# Substitutions in a minibinder against Protein yippee-like

The binder covers a surface of β-strands and connecting loops on Protein yippee-like from Pentapetalae, with a small helical segment at one side. Hydrophobic and aromatic side chains lie there among lysines and exposed backbone groups.

Target sequence: MAEFGGNPFYSCRNCLNPLAFQDDLLSKTFKAVSGDAYMFQYAMNIVLGRREEKKLMTGVYTIANIYCGKCGQELGWHYLRAHDPKQKYKEGNFILEKLKMIKEQY

Starting binder, 83 residues: QKSLKSLSVDELAEKLLKSKKYKKNFKKYKKLFKKFRGQFKFFQSAIRSGEKNIIFEFGEKDGFSEEERDFLYELFQLIKASN

Structure prediction before any mutation:
Amino acid sequence: MAEFGGNPFYSCRNCLNPLAFQDDLLSKTFKAVSGDAYMFQYAMNIVLGRREEKKLMTGVYTIANIYCGKCGQELGWHYLRAHDPKQKYKEGNFILEKLKMIKEQY
Amino acid sequence: QKSLKSLSVDELAEKLLKSKKYKKNFKKYKKLFKKFRGQFKFFQSAIRSGEKNIIFEFGEKDGFSEEERDFLYELFQLIKASN
Repeated sequence: MAEFGGNPFYSCRNCLNPLAFQDDLLSKTFKAVSGDAYMFQYAMNIVLGRREEKKLMTGVYTIANIYCGKCGQELGWHYLRAHDPKQKYKEGNFILEKLKMIKEQY
Repeated sequence: QKSLKSLSVDELAEKLLKSKKYKKNFKKYKKLFKKFRGQFKFFQSAIRSGEKNIIFEFGEKDGFSEEERDFLYELFQLIKASN
């Protein structure tokens, strides 16, 4: 393994379970209940909750809650469907709350 | 004492709008609040009913400036803290 700067990644703040690589980061400008949240195109080592239709600030979505696959901590949500065409860029992406993560260097 | 716990979303928004940070742009932020008034009423009702899975959600491509999103987030936090 290389000892110099690899792909930084984010881990669960509670149990250090790896969750997402920085290379998969799409946006840092989301807001969630706990504050800032990051959108990733892929998240690993997670468990998705039940599909739910919810009215959010920006429209109606089908979402699933994201839980840490190791410790069960609630981390954010996964957009399964955006019902407003302007919000389709969110579909398939994972929102992880910044406060629930710690950034690590591999 | 607990006067904030009885306030409506309109009353909470008015308090925020008249704060030092927002009063210079009162008309702009009042218009923004009115656009989301129904959503804030929904949030307040959900908080008061004990709902635990409340998602406040904005992204960069939602057509709002960072300052506008900050206002909406601060109002959400005020509603949450008051209930």

All structures and binding effects described here come from a predictive model, and none has been measured at the bench.

In the starting complex, binder helix 2 gathers F36, Q39, F40 and F43 around target M57. The following loop, which includes N53 through D62, runs across the target's strands, and helix 3 meets the target loop around V33. Each design is compared with the parent, meaning the best binder up to that point. Target residues are labelled as such, and all others belong to the binder.

## 1. F43M and G59I

The combination of F43M and G59I is predicted to be deleterious. In the parent, F43 rests against target M57, while G59 only grazes target T29, F30 and Y89. Methionine replaces a rigid ring with a flexible chain, and isoleucine may crowd the loop where glycine fits. The variant has no reliable placement, so both explanations are tentative. The starting binder remains the parent.

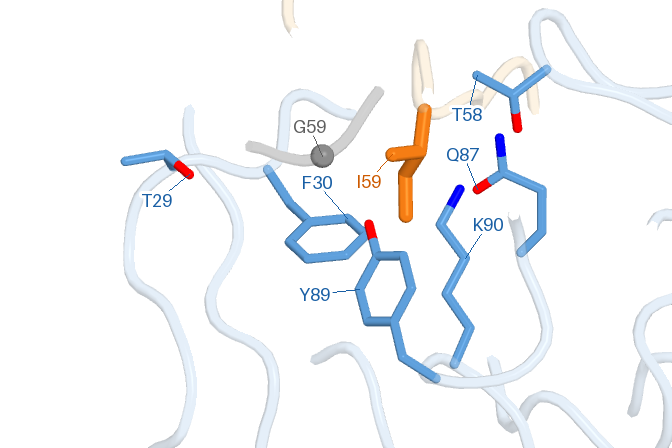
G59I laid onto the parent's pose near target T29, F30 and Y89, with the old side chain gray, the new one orange and target residues blue. Only one of the repeated predictions is pictured each time, with dashes for its possible hydrogen bonds; the text goes by what most predictions agree on, which may be fewer bonds.

## 2. E51V and F58M

E51V with F58M gives a poorer predicted binder and is not kept. E51 has only a glancing contact with target K54, whereas F58 lies against target M57 and T58 and shares a backbone hydrogen bond with target K31. Methionine could preserve that bond, so altered packing or the lost glutamate charge may be responsible. The model offers no dependable pose to check this against.

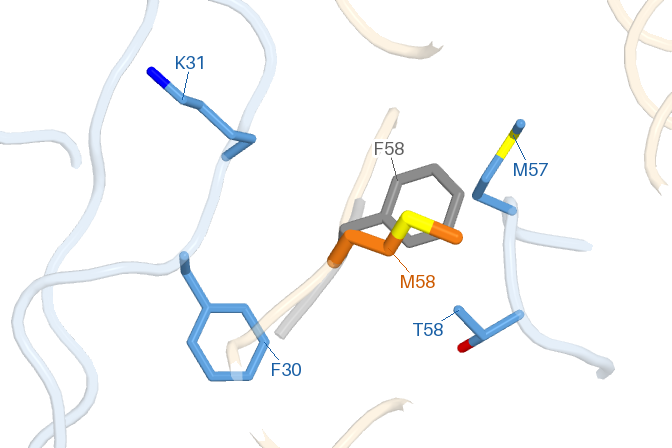
F58M beside target F30, K31, M57 and T58.

## 3. E57L and K61V

Together, E57L and K61V are predicted to destabilize the complex strongly. The parent's E57 hydrogen-bonds to target T58 and Y79 and forms a salt bridge with target K90, while K61 leans on target Y89. Leucine can make none of these polar bonds, which plausibly explains why the binder no longer docks convincingly, although K61V may contribute. Both are dropped.

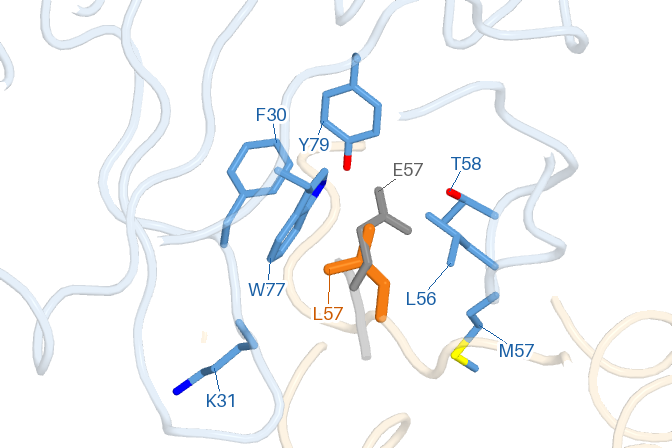
E57L among target L56, T58, W77 and Y79.

## 4. I55R and E60K

With I55R and E60K, the design is much less likely to bind, by the model. I55 normally sits on the hydrophobic side chains of target L56 and W77, an awkward place for a charged arginine. E60 only skims target S27, T29 and Y89, but reversing its charge near a lysine-rich surface could also be costly. No trustworthy pose emerges, and the parent stands.

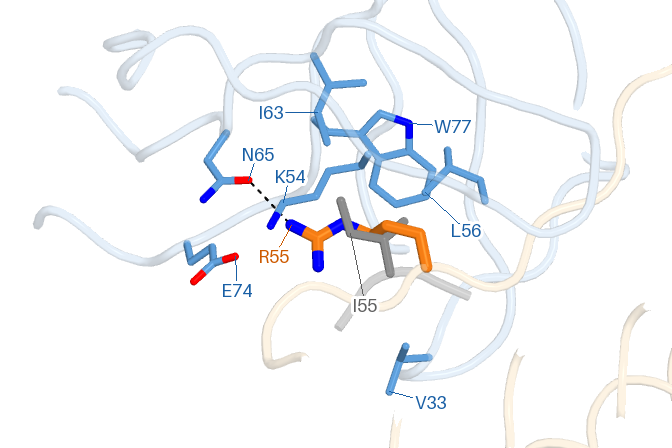
I55R near target K54, L56, I63 and W77.

## 5. F58V and Q77V

F58V plus Q77V is predicted to be roughly neutral. V58 keeps the backbone bond to target K31 and the contact with target M57, but leaves target T58. V77 loses glutamine's hydrogen bond to the backbone of target V33.

Elsewhere, E60 gains a hydrogen bond to target T29 and Y73 reaches target K31, while F56 stops packing against target V33 and E57 against target Y79. Gains and losses may cancel. Neither substitution is carried forward.

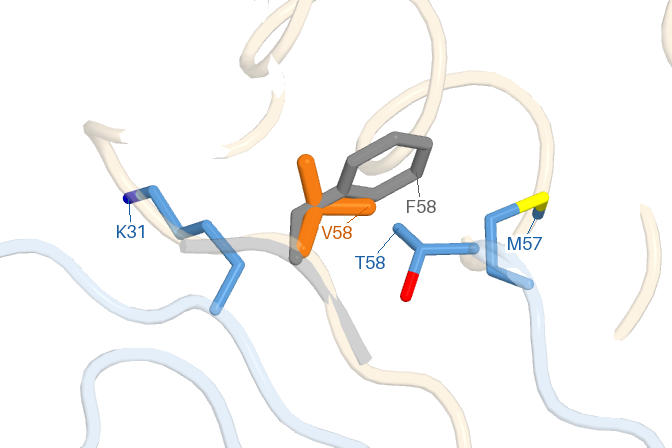
F58V with target K31, M57 and T58.

## 6. F40I and E57A

Pairing F40I with E57A yields a far poorer predicted binder, so the parent is retained. Alanine cannot reproduce the bonds from E57 to target T58, Y79 and K90, and offers little surface to target L56 and W77. At position 40, β-branched isoleucine may suit the helix or target M57 less well than phenylalanine. The variant's position on the target is uncertain.

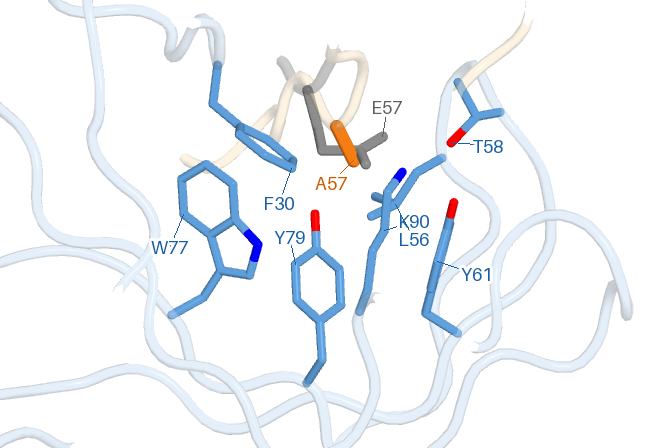
E57A facing target T58, W77, Y79 and K90.

## 7. Q39Y and F58R

Q39Y and F58R are predicted to be strongly deleterious as a pair. Both original residues touch target M57, one from helix 2 and the other from the loop. Tyrosine adds bulk there, and arginine brings positive charge close to both that methionine and target K31. Either could explain the lack of a settled pose, and neither is kept.

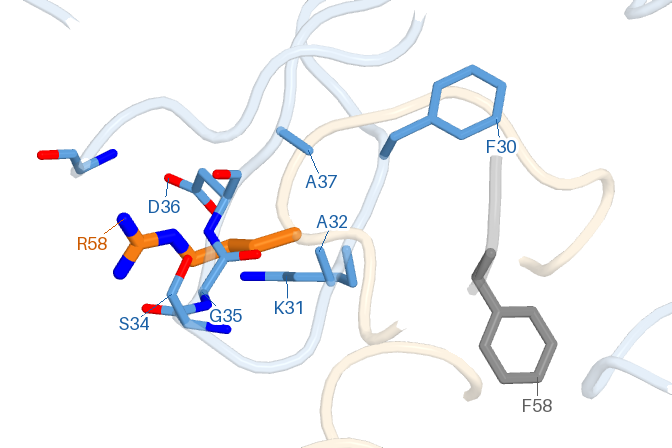
F58R laid onto the parent's pose, near target F30, K31, A32 and D36.

## 8. F36A and E66V

The model rates the design carrying F36A and E66V as less likely to bind. Alanine removes the F36 ring from the cluster around target M57. E66, in helix 3, makes no persistent target contact, so any effect of valine is probably indirect, perhaps through its lower helix propensity. The bound arrangement is unresolved, and the parent is unchanged.

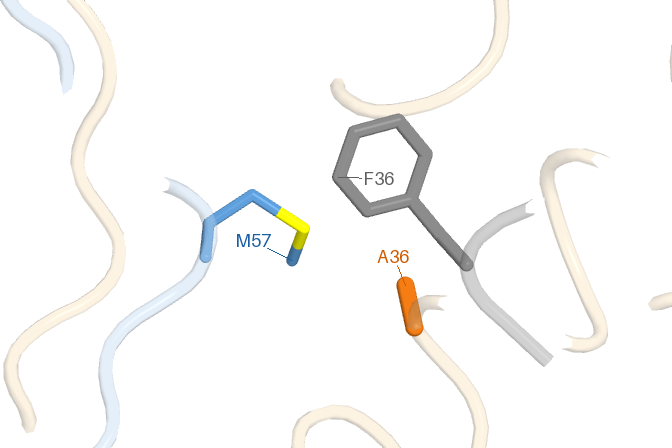
F36A next to target M57.

## 9. I55P and E60K

I55P combined with E60K is predicted to destabilize the complex greatly. Proline restricts the loop backbone and probably covers target L56 and W77 less fully than isoleucine, though no reliable pose confirms this. Because design 4 also contains E60K, the charge reversal near target T29 and Y89 could underlie both results. The pair is discarded.

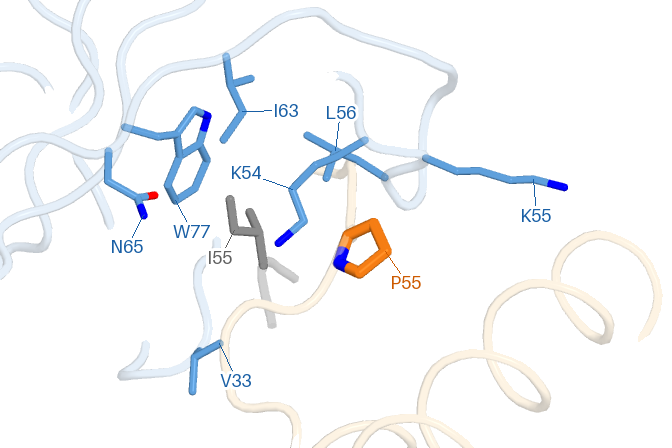
I55P laid onto the parent's pose, beside target L56, I63 and W77.

## 10. F40L and G59S

The combination of F40L and G59S is predicted to be beneficial. L40 maintains the hydrophobic contact with target M57. Where glycine hardly reaches the surface, S59 packs against target F30 and hydrogen-bonds to target Y89, suggesting that a small hydroxyl side chain suits this aromatic edge.

Q39 also gains contact with target K55, F43 meets target L56, and E57 bonds to the backbone of target M57. E57 gives up packing against target Y79, as does F58 against target T58. The effects of the two substitutions are not separated, and both pass into the new parent.

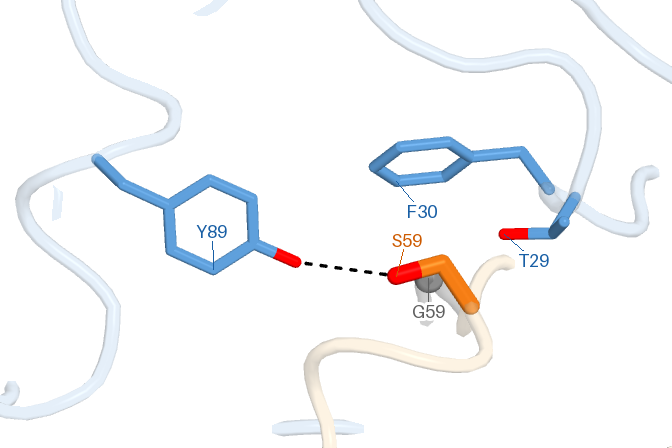
G59S with target T29, F30 and Y89.

## 11. F36L and I55E

F36L with I55E makes a much poorer predicted binder and is set aside. In the current parent, I55 nestles among target K54, L56, I63 and W77. Burying a carboxylate in this largely nonpolar patch is probably expensive, even with a lysine nearby. L36 may also cover target M57 less well, but the model cannot place this variant with confidence.

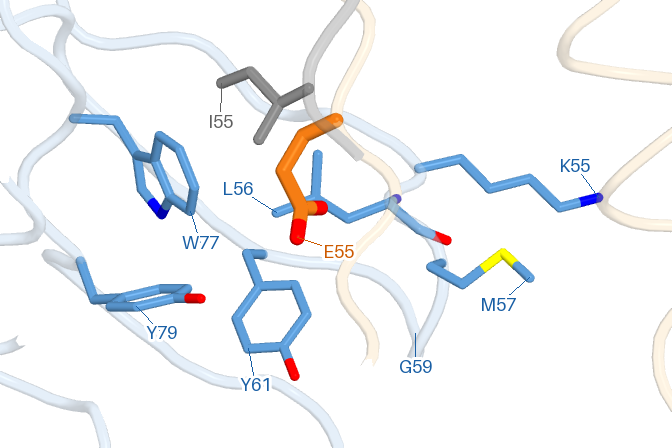
I55E laid onto the parent's pose, near target L56, Y61, W77 and Y79.

## 12. F56W and S59V

Introducing F56W and S59V is predicted to be highly deleterious. F56 fits against target K31, A32 and M57, where a larger indole may lack room. Valine removes the hydroxyl that S59 offers to target Y89 and adds a branch beside target F30. No convincing complex forms in the model, and the parent stays.

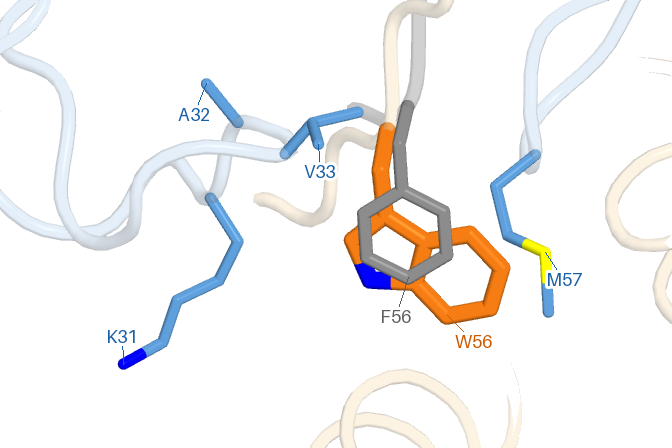
F56W among target K31, A32, V33 and M57.

## 13. S59L and D62T

S59L and D62T leave the design far less likely to bind, according to the model. S59 and D62 both hydrogen-bond to target Y89, and D62 also pairs with target K90. Leucine has no hydroxyl and threonine has no charge, so this polar attachment probably weakens. The variant lacks a dependable pose and is not carried forward.

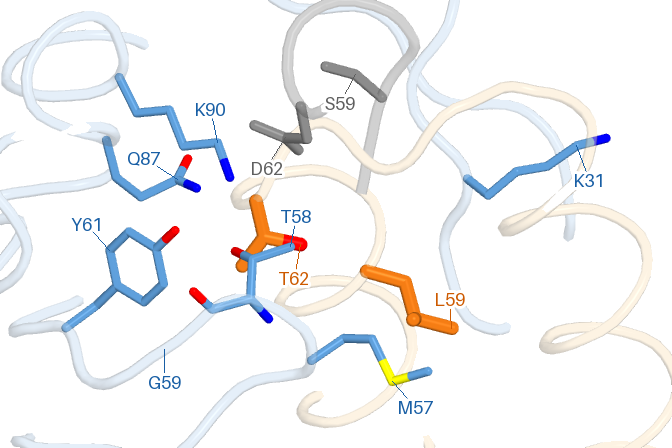
D62T and S59L laid onto the parent's pose, with target K31, T58, Q87 and K90.

## 14. F58V and Y73W

F58V with Y73W makes a much better predicted binder. V58 retains the backbone bond to target K31 and the contact with target M57, but no longer packs against that lysine. W73 now does so, while keeping tyrosine's contacts with target G35 and the backbone of target V33 and adding a hydrogen bond to the backbone of target A32. N53 loses a bond to target N65 and gains packing against target K54.

A smaller residue at 58 may leave room for the broad indole. F58V also appears in the neutral design 5, which hints at a role for W73, but the backgrounds differ and neither substitution is isolated. This design becomes the parent.

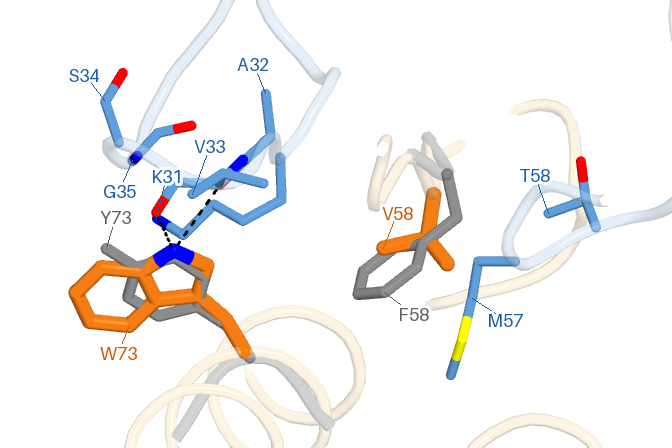
Y73W and F58V around target K31, A32, V33, G35 and M57.

## 15. Q39F and E57L

Q39F together with E57L is predicted to destabilize the complex severely. Q39 lies along target K55, L56 and M57 and hydrogen-bonds to the backbone of target L56. E57 bonds to the backbone of target M57 and T58, as well as to the side chains of target T58, Y79 and K90. The nonpolar replacements presumably leave these partners unsatisfied. Docking becomes uncertain, and the parent is retained.

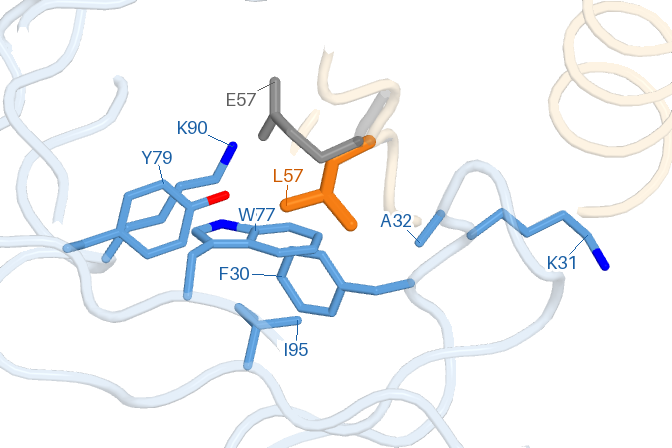
E57L near target F30, W77, Y79 and K90.

## 16. Q39R and V58F

The pair Q39R and V58F is predicted to be strongly deleterious and is not adopted. R39 keeps glutamine's contacts and adds a bond to the backbone of target M57, but places its positive charge near target K55. F58 contacts target K31 and M57 just as valine does, while N53 stops packing against target K54. Charge repulsion or crowding between F58 and W73 could outweigh the added bond.

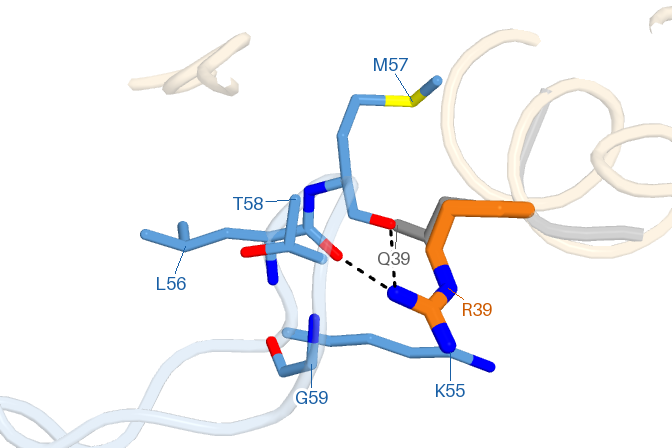
Q39R alongside target K55, L56 and M57.

## 17. E51Y and D62Y

By the model, E51Y and D62Y make binding much less likely. E51 is peripheral, just brushing target K54, whereas D62 bonds to target Y89 and K90. Losing the salt bridge and fitting a large ring in its place is a plausible cause, although both substitutions remove negative charge near lysines. No reliable pose is found, and the parent stands.

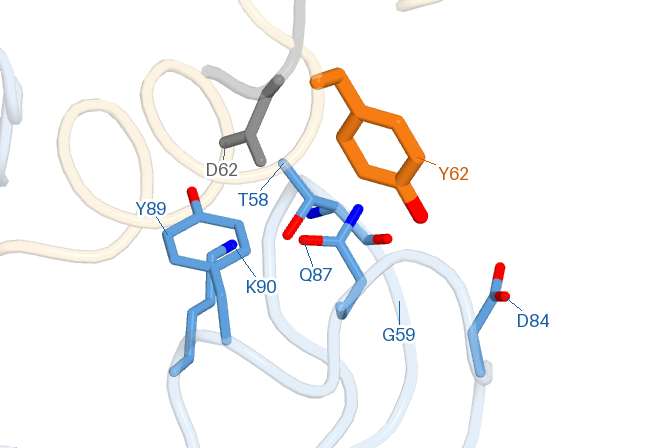
D62Y laid onto the parent's pose, beside target T58, Q87, Y89 and K90.

## 18. V58I and S59G

V58I plus S59G produces a far poorer predicted binder. I58 holds the backbone bond to target K31 but shifts its packing from target M57 to target T58. G59 loses serine's bond to target Y89 and most of its contact with target F30, and may loosen the loop. N53 also loses packing against target K54. New contacts from E60 to target T29 and from D62 to target T58 apparently do not compensate, and both substitutions are dropped.

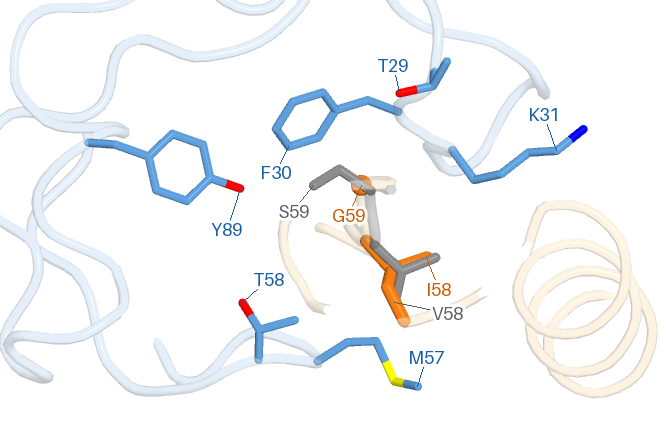
V58I and S59G with target F30, K31, M57, T58 and Y89.

## 19. F43I and E57S

F43I and E57S are predicted to destabilize the complex substantially. I43 still touches target M57 but not target L56, with which Q39 also loses contact. S57 keeps contact with target W77 and a bond to target Y79, yet loses the bonds to target M57, T58 and K90. N53 gains bonds to target E52 and N65, but E51 now sits near the like charge of target E52. The binder seems to hold the centre of the site less closely, and the parent is kept.

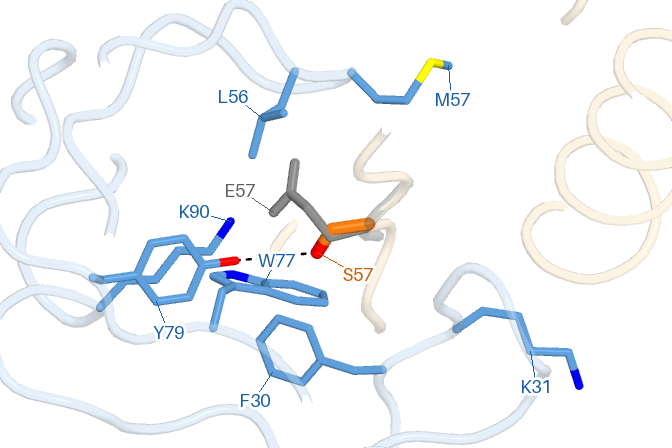
E57S among target L56, M57, W77, Y79 and K90.

## The resulting binder

Design 14 is the best overall. It carries F40L, F58V, G59S and Y73W, has a confidently modelled interface, and is a far better predicted binder than the starting sequence.

Final sequence: QKSLKSLSVDELAEKLLKSKKYKKNFKKYKKLFKKFRGQLKFFQSAIRSGEKNIIFEVSEKDGFSEEERDFLWELFQLIKASN

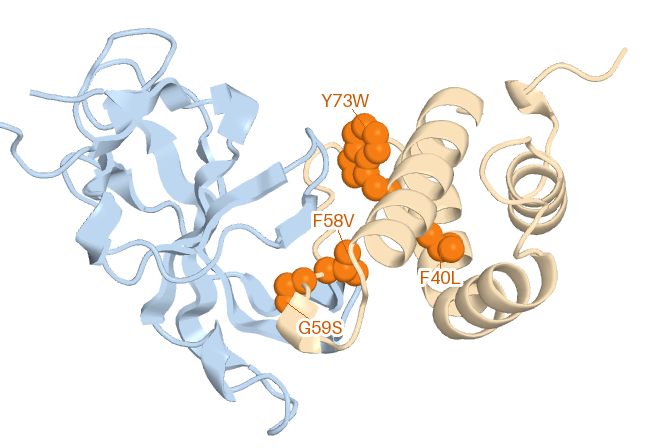
The whole final complex, with the target pale blue, the binder pale orange and the side chains that differ from the start as orange spheres.

## What this target wants from a binder

Because every design changes two positions, preferences at individual sites are inferences.

In the binder loop, the predictions favor hydrophobic I55 against target L56, I63 and W77, and F56 against target A32 and M57. They favor glutamate at 57, long enough to link target T58, Y79 and K90, and aspartate at 62 for target Y89 and K90. A compact valine at 58 preserves the backbone bond to target K31, while serine at 59 fits against target F30 and bonds to target Y89.

From the helices, the predictions favor a nonpolar cradle of F36, L40 and F43 around target M57, with a neutral, polar Q39 beside target K55. In company with V58, they favor tryptophan at 73, which covers target K31 and bonds to the neighbouring backbone.

The predictions disfavor designs that remove the acid at 57 or 62, put charge or proline at 55, or place a larger hydrophobic residue at 59. They also disfavor those that add positive charge at 39, 58 or 60, on a binder face that already meets the target's lysines.